Student: The target is phosphoribosylglycinamide formyltransferase from Bacteroidota.

Target sequence: MPNRSVQSSESGVQSQNPTEPTIHNSSKESWRTQLTTNIAIFASGAGSNAQKIIDHFRNSTLARIALIVCNKKKAGVLEIAEKEQIPALVIEKEKFFLGDGYLNDLIEKKIDFIVLAGFLWKIPGSLLKAFPKRIINIHPALLPKYGGQGMYGDRVHESVLTANEKESGITIHYVDEHYDHGDIILQIKCPILEGDTPEILARRIHALEHANYPVIIEELVKQLVK

Starting minibinder: MMTFEEFFEKIKFMKKEFERARKEEGISSESFLDLYGFVNDSFELLLEAREDLKNNPKLYEKVARKIFRRIDKLEDNNEDYDLSGIDAF

Backbone model:
């Protein structure tokens, strides 16, 4: 029995390249960089939630929006990413569902936390495994009702109104392959009013999302730092 | 990696959503019909070859990658419609 076969593989390329060593140690900047959480926002559409999240963290030392991930080449969130000078990654079905789920791309960007904000694709197991309790979603209904495949956008509001519900709301939750609902972080209710259309209800729900999602993200990031 | 059953259910869902869009929204452009036709053909292929694909992971992966590559390409050519909902989960 080789009780151990210790193999230290030395990629022993000593660099002859001139480098600008970062010898100065601005300890405050280095300390803050080590504690700053890198957030990736996944989105499929206009990105109104993404914009509010970007605005919230613009001057934060706690977290930064390091990457926008989008599955649609012409989505408005990509215009937001360009305007805000945030790197964007446009993903395709083959690599997302049948490859590594862009895990290596996320690792290269040093992503610590994933925020789904109007992202319409199911998160693959590779990402769930790599980011345990580090992926959250916001859904424009009071889960467990009005969730699941096909429940997106105005369809949610149409279904809620058709069922004559007296209230709707938002649900912020962890994304986990092992749970029917995912662990709920927060639900906030709003009334359904006489004469509501799907468009009117959607506006009310968007106001709740914009007011609450950035705050909840910040609270969760604070928990990651110690 | 998505299993055969997960992939099959995804294609089935896309087929149902394309059928709904055609019937309820009246969508009939050439690019939409090309995409819908390919998804239909893919569903029929998966249904017919179900046992062979479940029992041969290498063949499954090869077929699934070709199907998704073609769907991605056909979606790129479809500038007339917002297809976001068809991909929704």
């Amino acid at each position: 029995m080789p009780n151990r076969s210790v193999q230290s593989s030395e990629s022993g390329v000593q660099s002859q390249n001139p480098t600008e060593p970062t010898i100065h140690n601005s300890s405050k900047e280095s300390w803050r960089t080590q504690l700053t959480t890198n957030i990736a926002i996944f989105a499929s559409g206009a990105g109104s939630n993404a914009q509010k999240i970007i605005d919230h963290f613009r001057n934060s030392t706690l977290a930064r929006i390091a990457l926008i991930v989008c599955n649609k080449k012409k989505a408005g969130v990509l215009e937001i990413a360009e305007k805000e000078q945030i790197p964007a990654l446009v993903i395709e079905k083959e690599k997302f569902f049948l490859g590594d789920g862009y895990l290596n791309d996320l690792i290269e960007k040093k992503i610590d936390f994933i925020v789904l904000a109007g992202f319409l694709w199911k998160i693959p197991g590779s990402l769930l495994k790599a980011f345990p309790k580090r992926i959250i979603n916001i859904h424009p209904a009071l889960l467990p009702k009005y969730g699941g495949q096909g429940m997106y956008g105005d369809r949610v509001h149409e279904s809620v109104l058709t069922a004559n519900e007296k209230e709707s709301g938002i649900t912020i939750h962890y994304v986990d392959e092992h749970y029917d609902h995912g662990d709920i972080i927060l639900q906030i209710k709003c009334p359904i009013l006489e004469g509501d259309t799907p468009e009117i209800l959607a506006r009310r729900i968007h106001a709740l999302e914009h007011a609450n999602y950035p705050v909840i993200i910040e609270e969760l990031v604070k928990q990651l730092v110690k | 990696m998505m299993t055969f059953e997960e992939f099959f259910e995804k294609i089935k869902f896309m087929k149902k959503e394309f059928e709904r869009a055609r019937k309820e929204e009246g969508i009939s452009s050439e690019s939409f019909l090309d995409l819908y036709g390919f998804v239909n053909d893919s569903f029929e292929l998966l249904l017919e070859a179900r046992e062979d694909l479940k029992n041969n992971p290498k063949l499954y992966e090869k077929v699934a990658r070709k199907i998704f590559r073609r769907i991605d390409k056909l979606e790129d050519n479809n500038e007339d419609y917002d297809l976001s909902g068809i991909d929704a989960f």

Tutor: All structures and binding outcomes here are computed rather than measured.

Student: Would giving the binder leucine in place of both Tyr60 and Glu79, and isoleucine in place of Gly85, disrupt binding?

Tutor: Yes, predicted binding is severely disrupted. Binder Gly85 makes a backbone hydrogen bond to target Tyr152, which isoleucine only grazes, perhaps because its branched side chain crowds the loop. Leu79 trades a salt bridge with target Lys74 for packing, and Leu60 loses tyrosine's faint touch on target Leu98. Any of these could contribute, and the starting design stays.

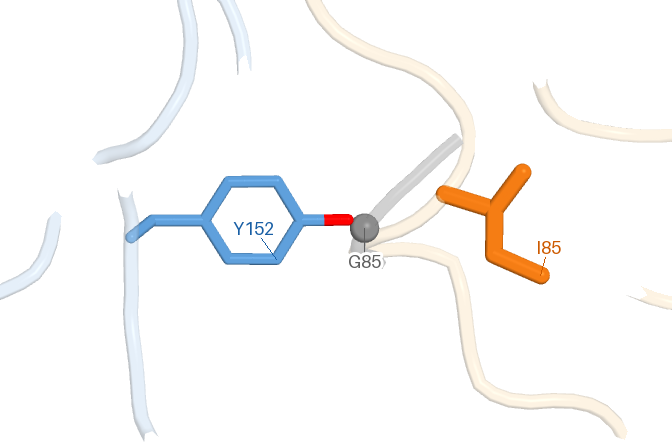
Isoleucine in place of Gly85 near target Tyr152, with the old side chain gray, the new one orange and target residues blue. Only one of the repeated predictions is pictured each time, with dashes for its possible hydrogen bonds; the text follows the consensus of the predictions, so the two can differ.

Student: Assess whether methionine in place of Lys10, leucine in place of both Ala49 and Phe68, and alanine in place of Glu79 damage binding.

Tutor: They don't; predicted binding improves, and all four carry forward. Met10, in the binder's first helix, adds a nonpolar contact with target Phe97. Leu68, in the third helix, gives up that ring but still lies against target Lys93, Glu94 and Leu98. Ala79 touches target Lys74 without the salt bridge, and position 49 has no lasting target contact. Methionine may be taking over at Phe97, though no mutation is isolated.

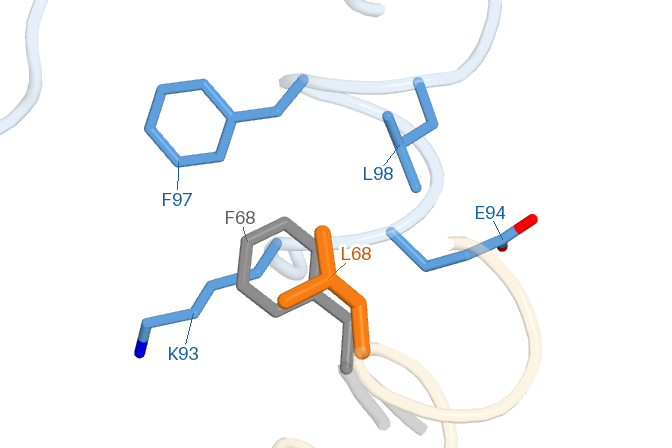
Leucine in place of Phe68, with target Lys93, Glu94, Phe97 and Leu98.

Student: Describe how a variant with glutamate in place of Asp41, leucine in place of Tyr81 and alanine in place of Gly85 compares with the best design so far.

Tutor: It is predicted to bind more tightly, so all three are kept. Binder Ala85 retains the backbone hydrogen bond to target Tyr152 and adds packing against it. A methyl group seems to fit where isoleucine may be too bulky. Positions 41 and 81 don't engage the target, though indirect effects are possible.

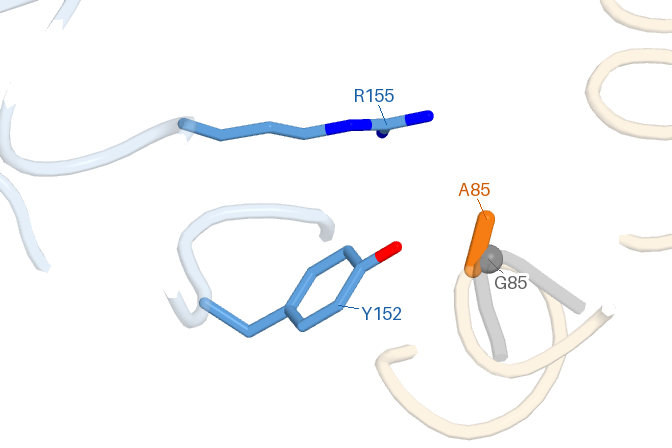
Alanine in place of Gly85, with target Tyr152 and Arg155.

Student: Do valine in place of Tyr60, lysine in place of Arg69 and glutamine in place of Asp76 compromise binding?

Tutor: Yes, heavily, in the prediction. The binder's third helix loses its salt bridges from Arg69 to target Glu94 and from Asp76 to target Lys73. Lysine keeps the charge but not the pairing, while neutral glutamine hydrogen-bonds to target Glu92. Val60 also loses the light contact with target Leu98.

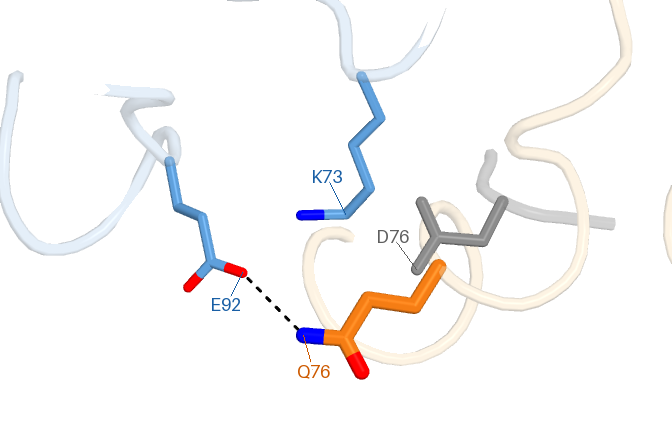
Glutamine in place of Asp76, with target Lys73 and Glu92.

Student: Would methionine in place of Ala64, alanine in place of Ser84 and leucine in place of Ala88 disrupt binding?

Tutor: Yes, modelled binding falls sharply. In the binder's tail, Leu88 still meets target Tyr152 but loses alanine's backbone hydrogen bond and packing with target Gly150. Ala84 mostly lets go of Tyr152, while Met64 keeps the contact with target Leu98. The tail may need a small residue at 88 to bring the backbones together.

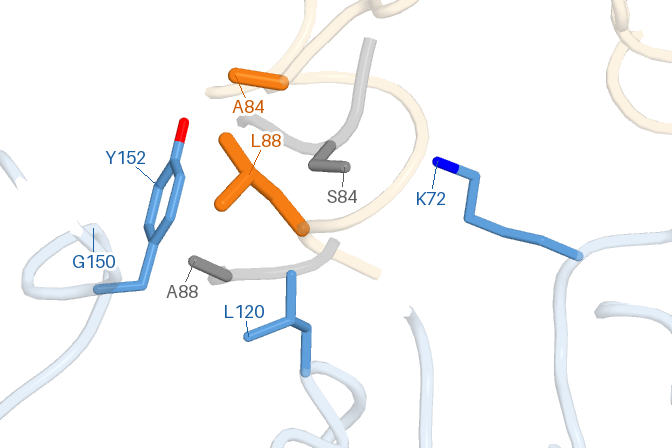
Leucine in place of Ala88 and alanine in place of Ser84, with target Lys72, Leu120, Gly150 and Tyr152.

Student: Assess whether alanine in place of Tyr60, with glutamate in place of Asp76, Leu83 and Ser84, damages binding.

Tutor: It does; predicted binding suffers badly. Binder Glu83 makes fuller contact with target Lys72, but Glu84 leaves target Tyr152. Glu76 keeps the salt bridge to target Lys73 while sitting near negatively charged target Glu92. Tyr60 is again missing from a much weaker variant, so it may matter more than its slight contact suggests.

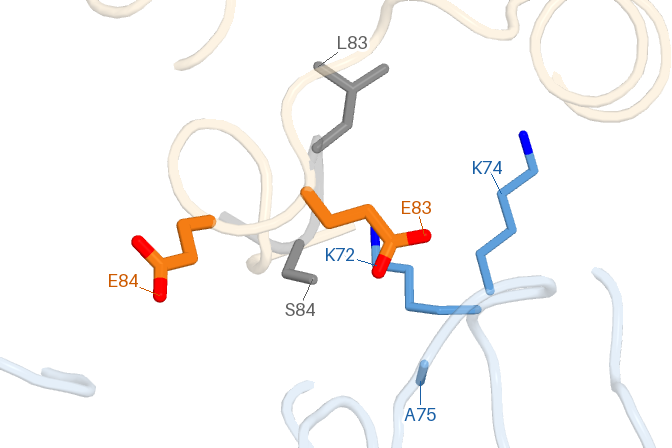
Glutamate in place of Leu83 and Ser84, with the old binder overlaid on the new pose, near target Lys72, Lys74 and Ala75.

Student: Describe how a variant with asparagine in place of Asp87 and histidine in place of Phe89 compares with the best design so far.

Tutor: It is expected to bind more weakly. Binder Asp87 hydrogen-bonds to target Asn71 and Trp121 and forms a salt bridge with Lys72; uncharged asparagine merely rests against Lys72. His89 leaves target Phe97 to hydrogen-bond with target Tyr152 and Arg155, which apparently doesn't compensate.

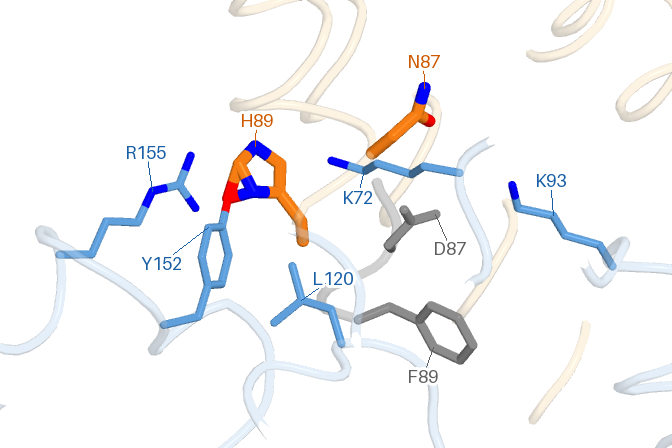
Asparagine in place of Asp87 and histidine in place of Phe89, with the old binder overlaid on the new pose, near target Lys72, Lys93, Leu120, Tyr152 and Arg155.

Student: Do tryptophan in place of Met2 and tyrosine in place of Asp87 compromise binding?

Tutor: Yes, the predicted loss is large. Binder Trp2 preserves methionine's packing and backbone hydrogen bond with target Phe97. Tyr87 lies against target Lys93 and Trp121 but loses aspartate's hydrogen bonds and salt bridge, making it the likelier cause. Binder Met10 also slips off Phe97.

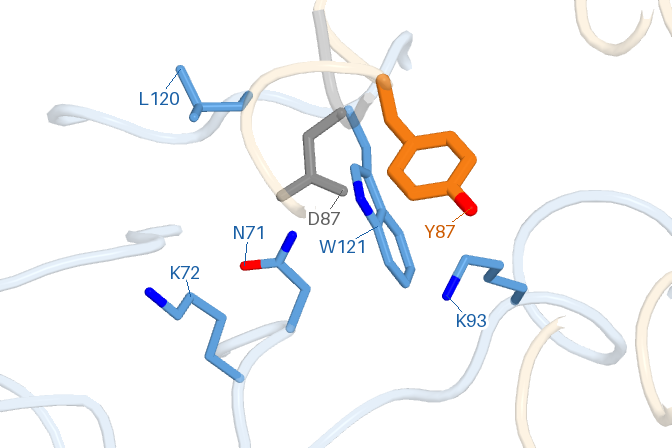
Tyrosine in place of Asp87, with target Asn71, Lys72, Lys93, Leu120 and Trp121.

Student: Would leucine in place of Phe18 and lysine in place of Arg70 disrupt binding?

Tutor: No, they enhance predicted binding, and both join the best design so far. Neither helix position has a lasting target contact before or after. Elsewhere, binder Phe13 regains target Gly150, and binder Asp87 regains a salt bridge with target Lys93. Weaker variants show those gains too, so the contacts don't explain the improvement.

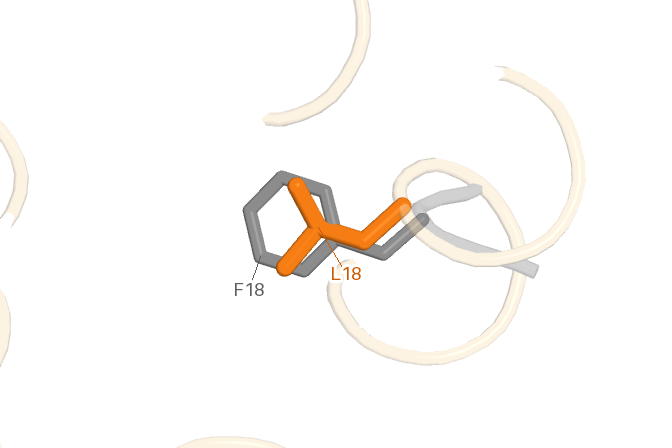
Leucine in place of Phe18, with no target residue close enough to draw.

Student: Assess whether phenylalanine in place of Met2 and valine in place of Ser84 damage binding.

Tutor: They do; modelled binding declines. Binder Phe2 still holds target Phe97, and Val84 still touches target Tyr152. Binder Asp72 exchanges packing and a backbone hydrogen bond at target Lys93 for a salt bridge, but the mutated residues' own contacts leave the decline unexplained.

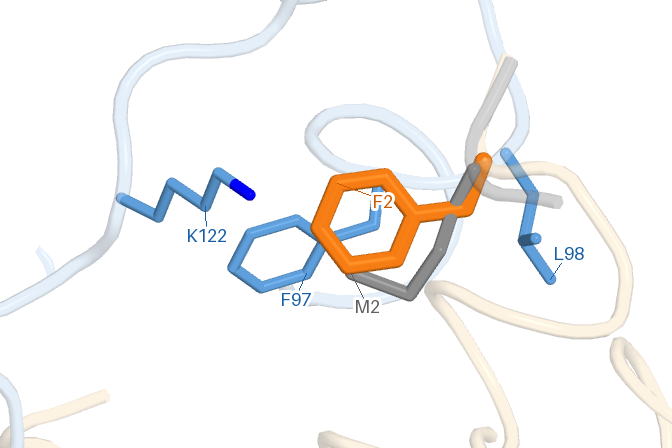
Phenylalanine in place of Met2, with target Phe97, Leu98 and Lys122.

Student: Describe how a variant with aspartate in place of Glu17, tyrosine in place of Glu25 and glutamate in place of Asp76 compares with the best design so far.

Tutor: It is predicted to bind far more weakly. Binder Glu17 forms a salt bridge with target Arg155, which aspartate, one carbon shorter, apparently cannot reach. Glu76 keeps aspartate's contacts, and position 25 stays off the interface. Binder Ser84 and Ala85 also lose their packing against target Tyr152.

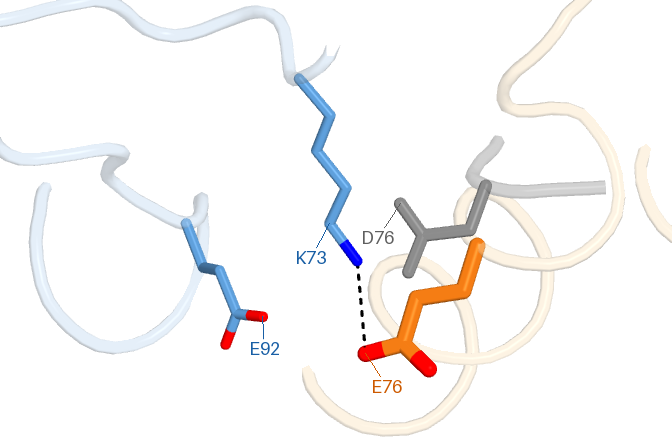
Glutamate in place of Asp76, with target Lys73 and Glu92.

Student: Do glycine in place of Phe13 and asparagine in place of Asp76 compromise binding?

Tutor: Yes, severely, according to the prediction. Binder Phe13 covers target Gln149 and Gly150; glycine removes that contact and may loosen the first helix. Asn76 avoids the like charge of target Glu92 but loses the salt bridge to target Lys73.

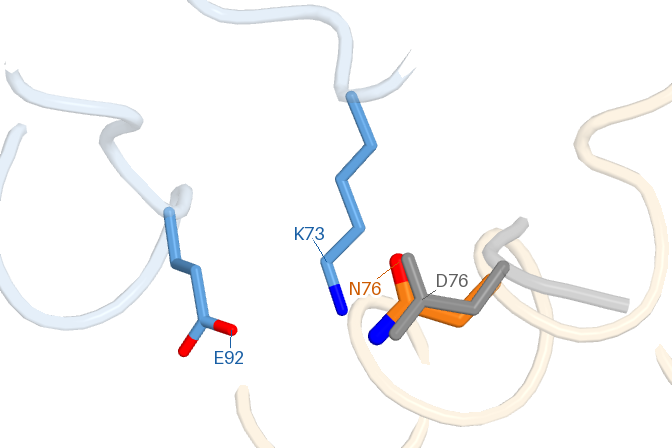
Asparagine in place of Asp76, with target Lys73 and Glu92.

Student: Would histidine in place of Phe13, leucine in place of Glu75 and tyrosine in place of Phe89 disrupt binding?

Tutor: Yes, expected binding drops steeply. Binder His13 only brushes target Gln149, and Leu75 cannot make glutamate's salt bridges to target Lys72 and Lys93. Tyr89 moves from target Phe97 to Gln149. Keeping rings at 13 and 89 doesn't preserve their contacts, perhaps because these rings are more polar.

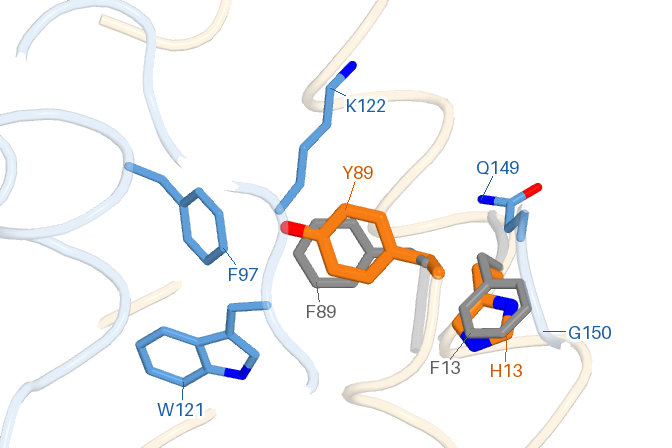
Tyrosine in place of Phe89 and histidine in place of Phe13, with target Phe97, Trp121, Lys122, Gln149 and Gly150.

Student: Assess whether glutamate in place of Met2 and leucine in place of Phe13 damage binding.

Tutor: They do; predicted binding suffers greatly. Charged Glu2 leaves target Phe97, although binder Met1 takes over the packing and backbone hydrogen bond. Leu13 reaches target Gln149 but not Gly150, and binder Ala88 loses Gly150 too. Being nonpolar may not be enough at position 13.

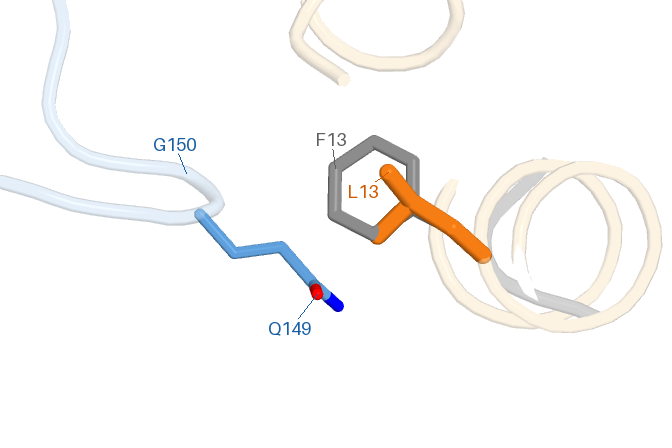
Leucine in place of Phe13, with target Gln149 and Gly150.

Student: Describe how a variant with asparagine in place of Phe13, leucine in place of Met14 and tryptophan in place of Leu68 compares with the best design so far.

Tutor: Its modelled binding is much weaker. Binder Asn13 keeps only target Gln149, and Leu14 loses methionine's contact with target Lys93. Trp68 adds target Phe97 to leucine's contacts, but that gain doesn't rescue the variant.

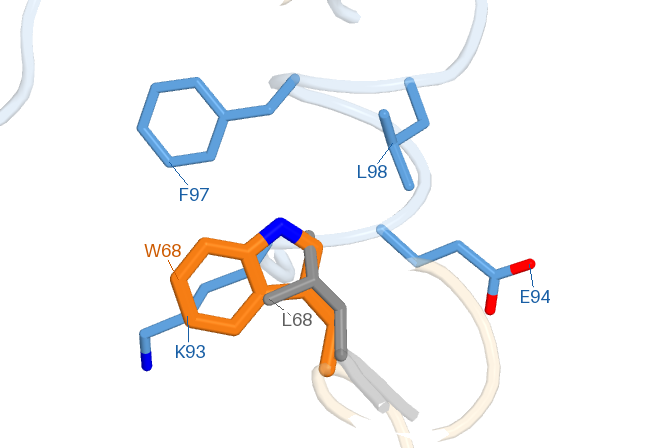
Tryptophan in place of Leu68, with target Lys93, Glu94, Phe97 and Leu98.

Student: Do lysine in place of Met1 and serine in place of Glu17 compromise binding?

Tutor: Yes, predicted binding is weaker. Charged Lys1 abandons methionine's nonpolar contact with target Leu98, and binder Met2 loses its backbone hydrogen bond to target Phe97. Short, neutral Ser17 gives up the salt bridge with target Arg155. Either mutation could be responsible.

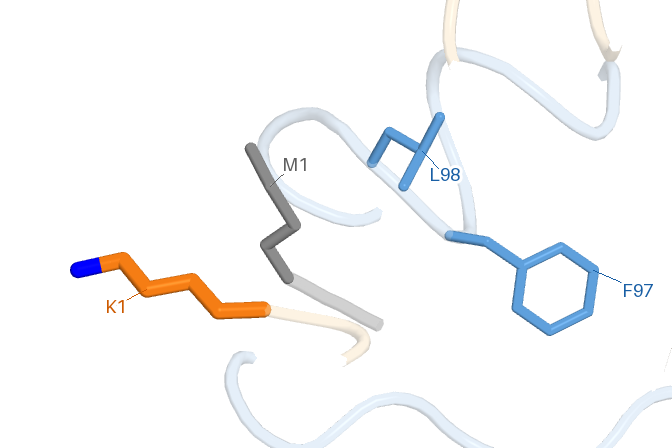
Lysine in place of Met1, with target Phe97 and Leu98.

Student: Would alanine in place of Phe13 and asparagine in place of Phe89 disrupt binding?

Tutor: Yes, the predicted disruption is large. Binder Ala13 reaches neither target Gln149 nor Gly150, while Asn89 leaves target Phe97 and only skims target Leu120 and Lys122. Losing both nonpolar rings probably leaves the interface poorly filled.

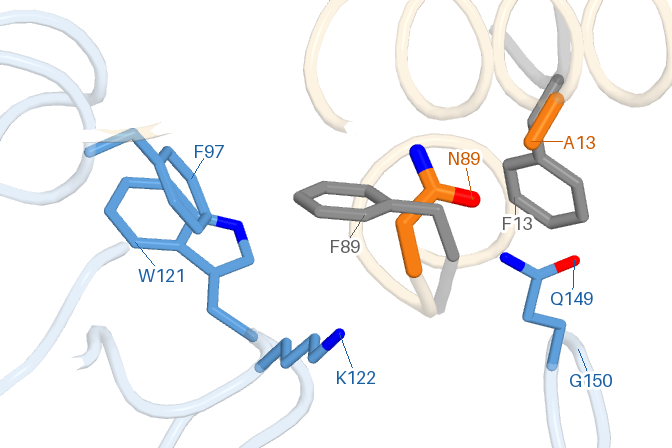
Asparagine in place of Phe89 and alanine in place of Phe13, with target Phe97, Trp121, Lys122, Gln149 and Gly150.

Student: Which design is best overall?

Tutor: The one carrying Met10, Leu18, Glu41, Leu49, Leu68, Lys70, Ala79, Leu81 and Ala85. It is predicted to bind far better than the start, with a confidently modelled interface.

Its sequence: MMTFEEFFEMIKFMKKELERARKEEGISSESFLDLYGFVNESFELLLELREDLKNNPKLYEKVARKILRKIDKLEDNNADLDLSAIDAF

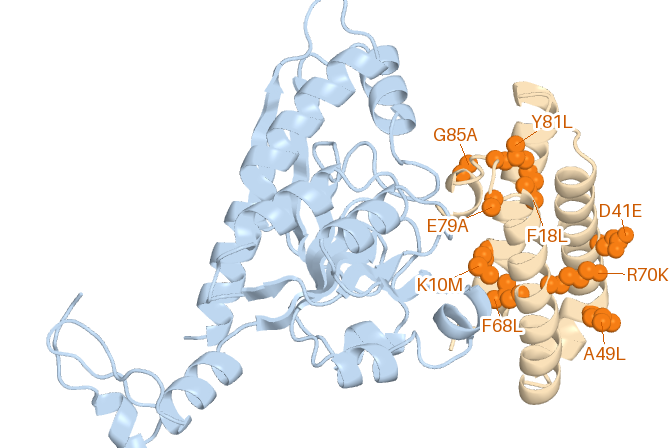
The final complex, with the target pale blue, the binder pale orange and side chains that differ from the start as orange spheres.

Student: What does this target want from a binder?

Tutor: The predictions favor nonpolar side chains around target Phe97 and Leu98, supplied by binder Met1, Met2, Met10, Leu68 and Phe89. They also favor binder Phe13 over target Gln149 and Gly150; every variant replacing it fares far worse.

Charges do best paired: binder Glu75, Asp76 and Asp87 with target Lys72, Lys73 and Lys93, binder Arg65 and Arg69 with target Glu94, and binder Glu17 with target Arg155. Small residues, binder Ser84, Ala85 and Ala88, appear to let the tail settle against target Gly150 and Tyr152.

The predictions discourage bulk at those small positions, charges at the binder's first two positions, shortening Glu17, neutralizing the paired acids and replacing Tyr60. Since mutations always come in groups, each preference remains an inference.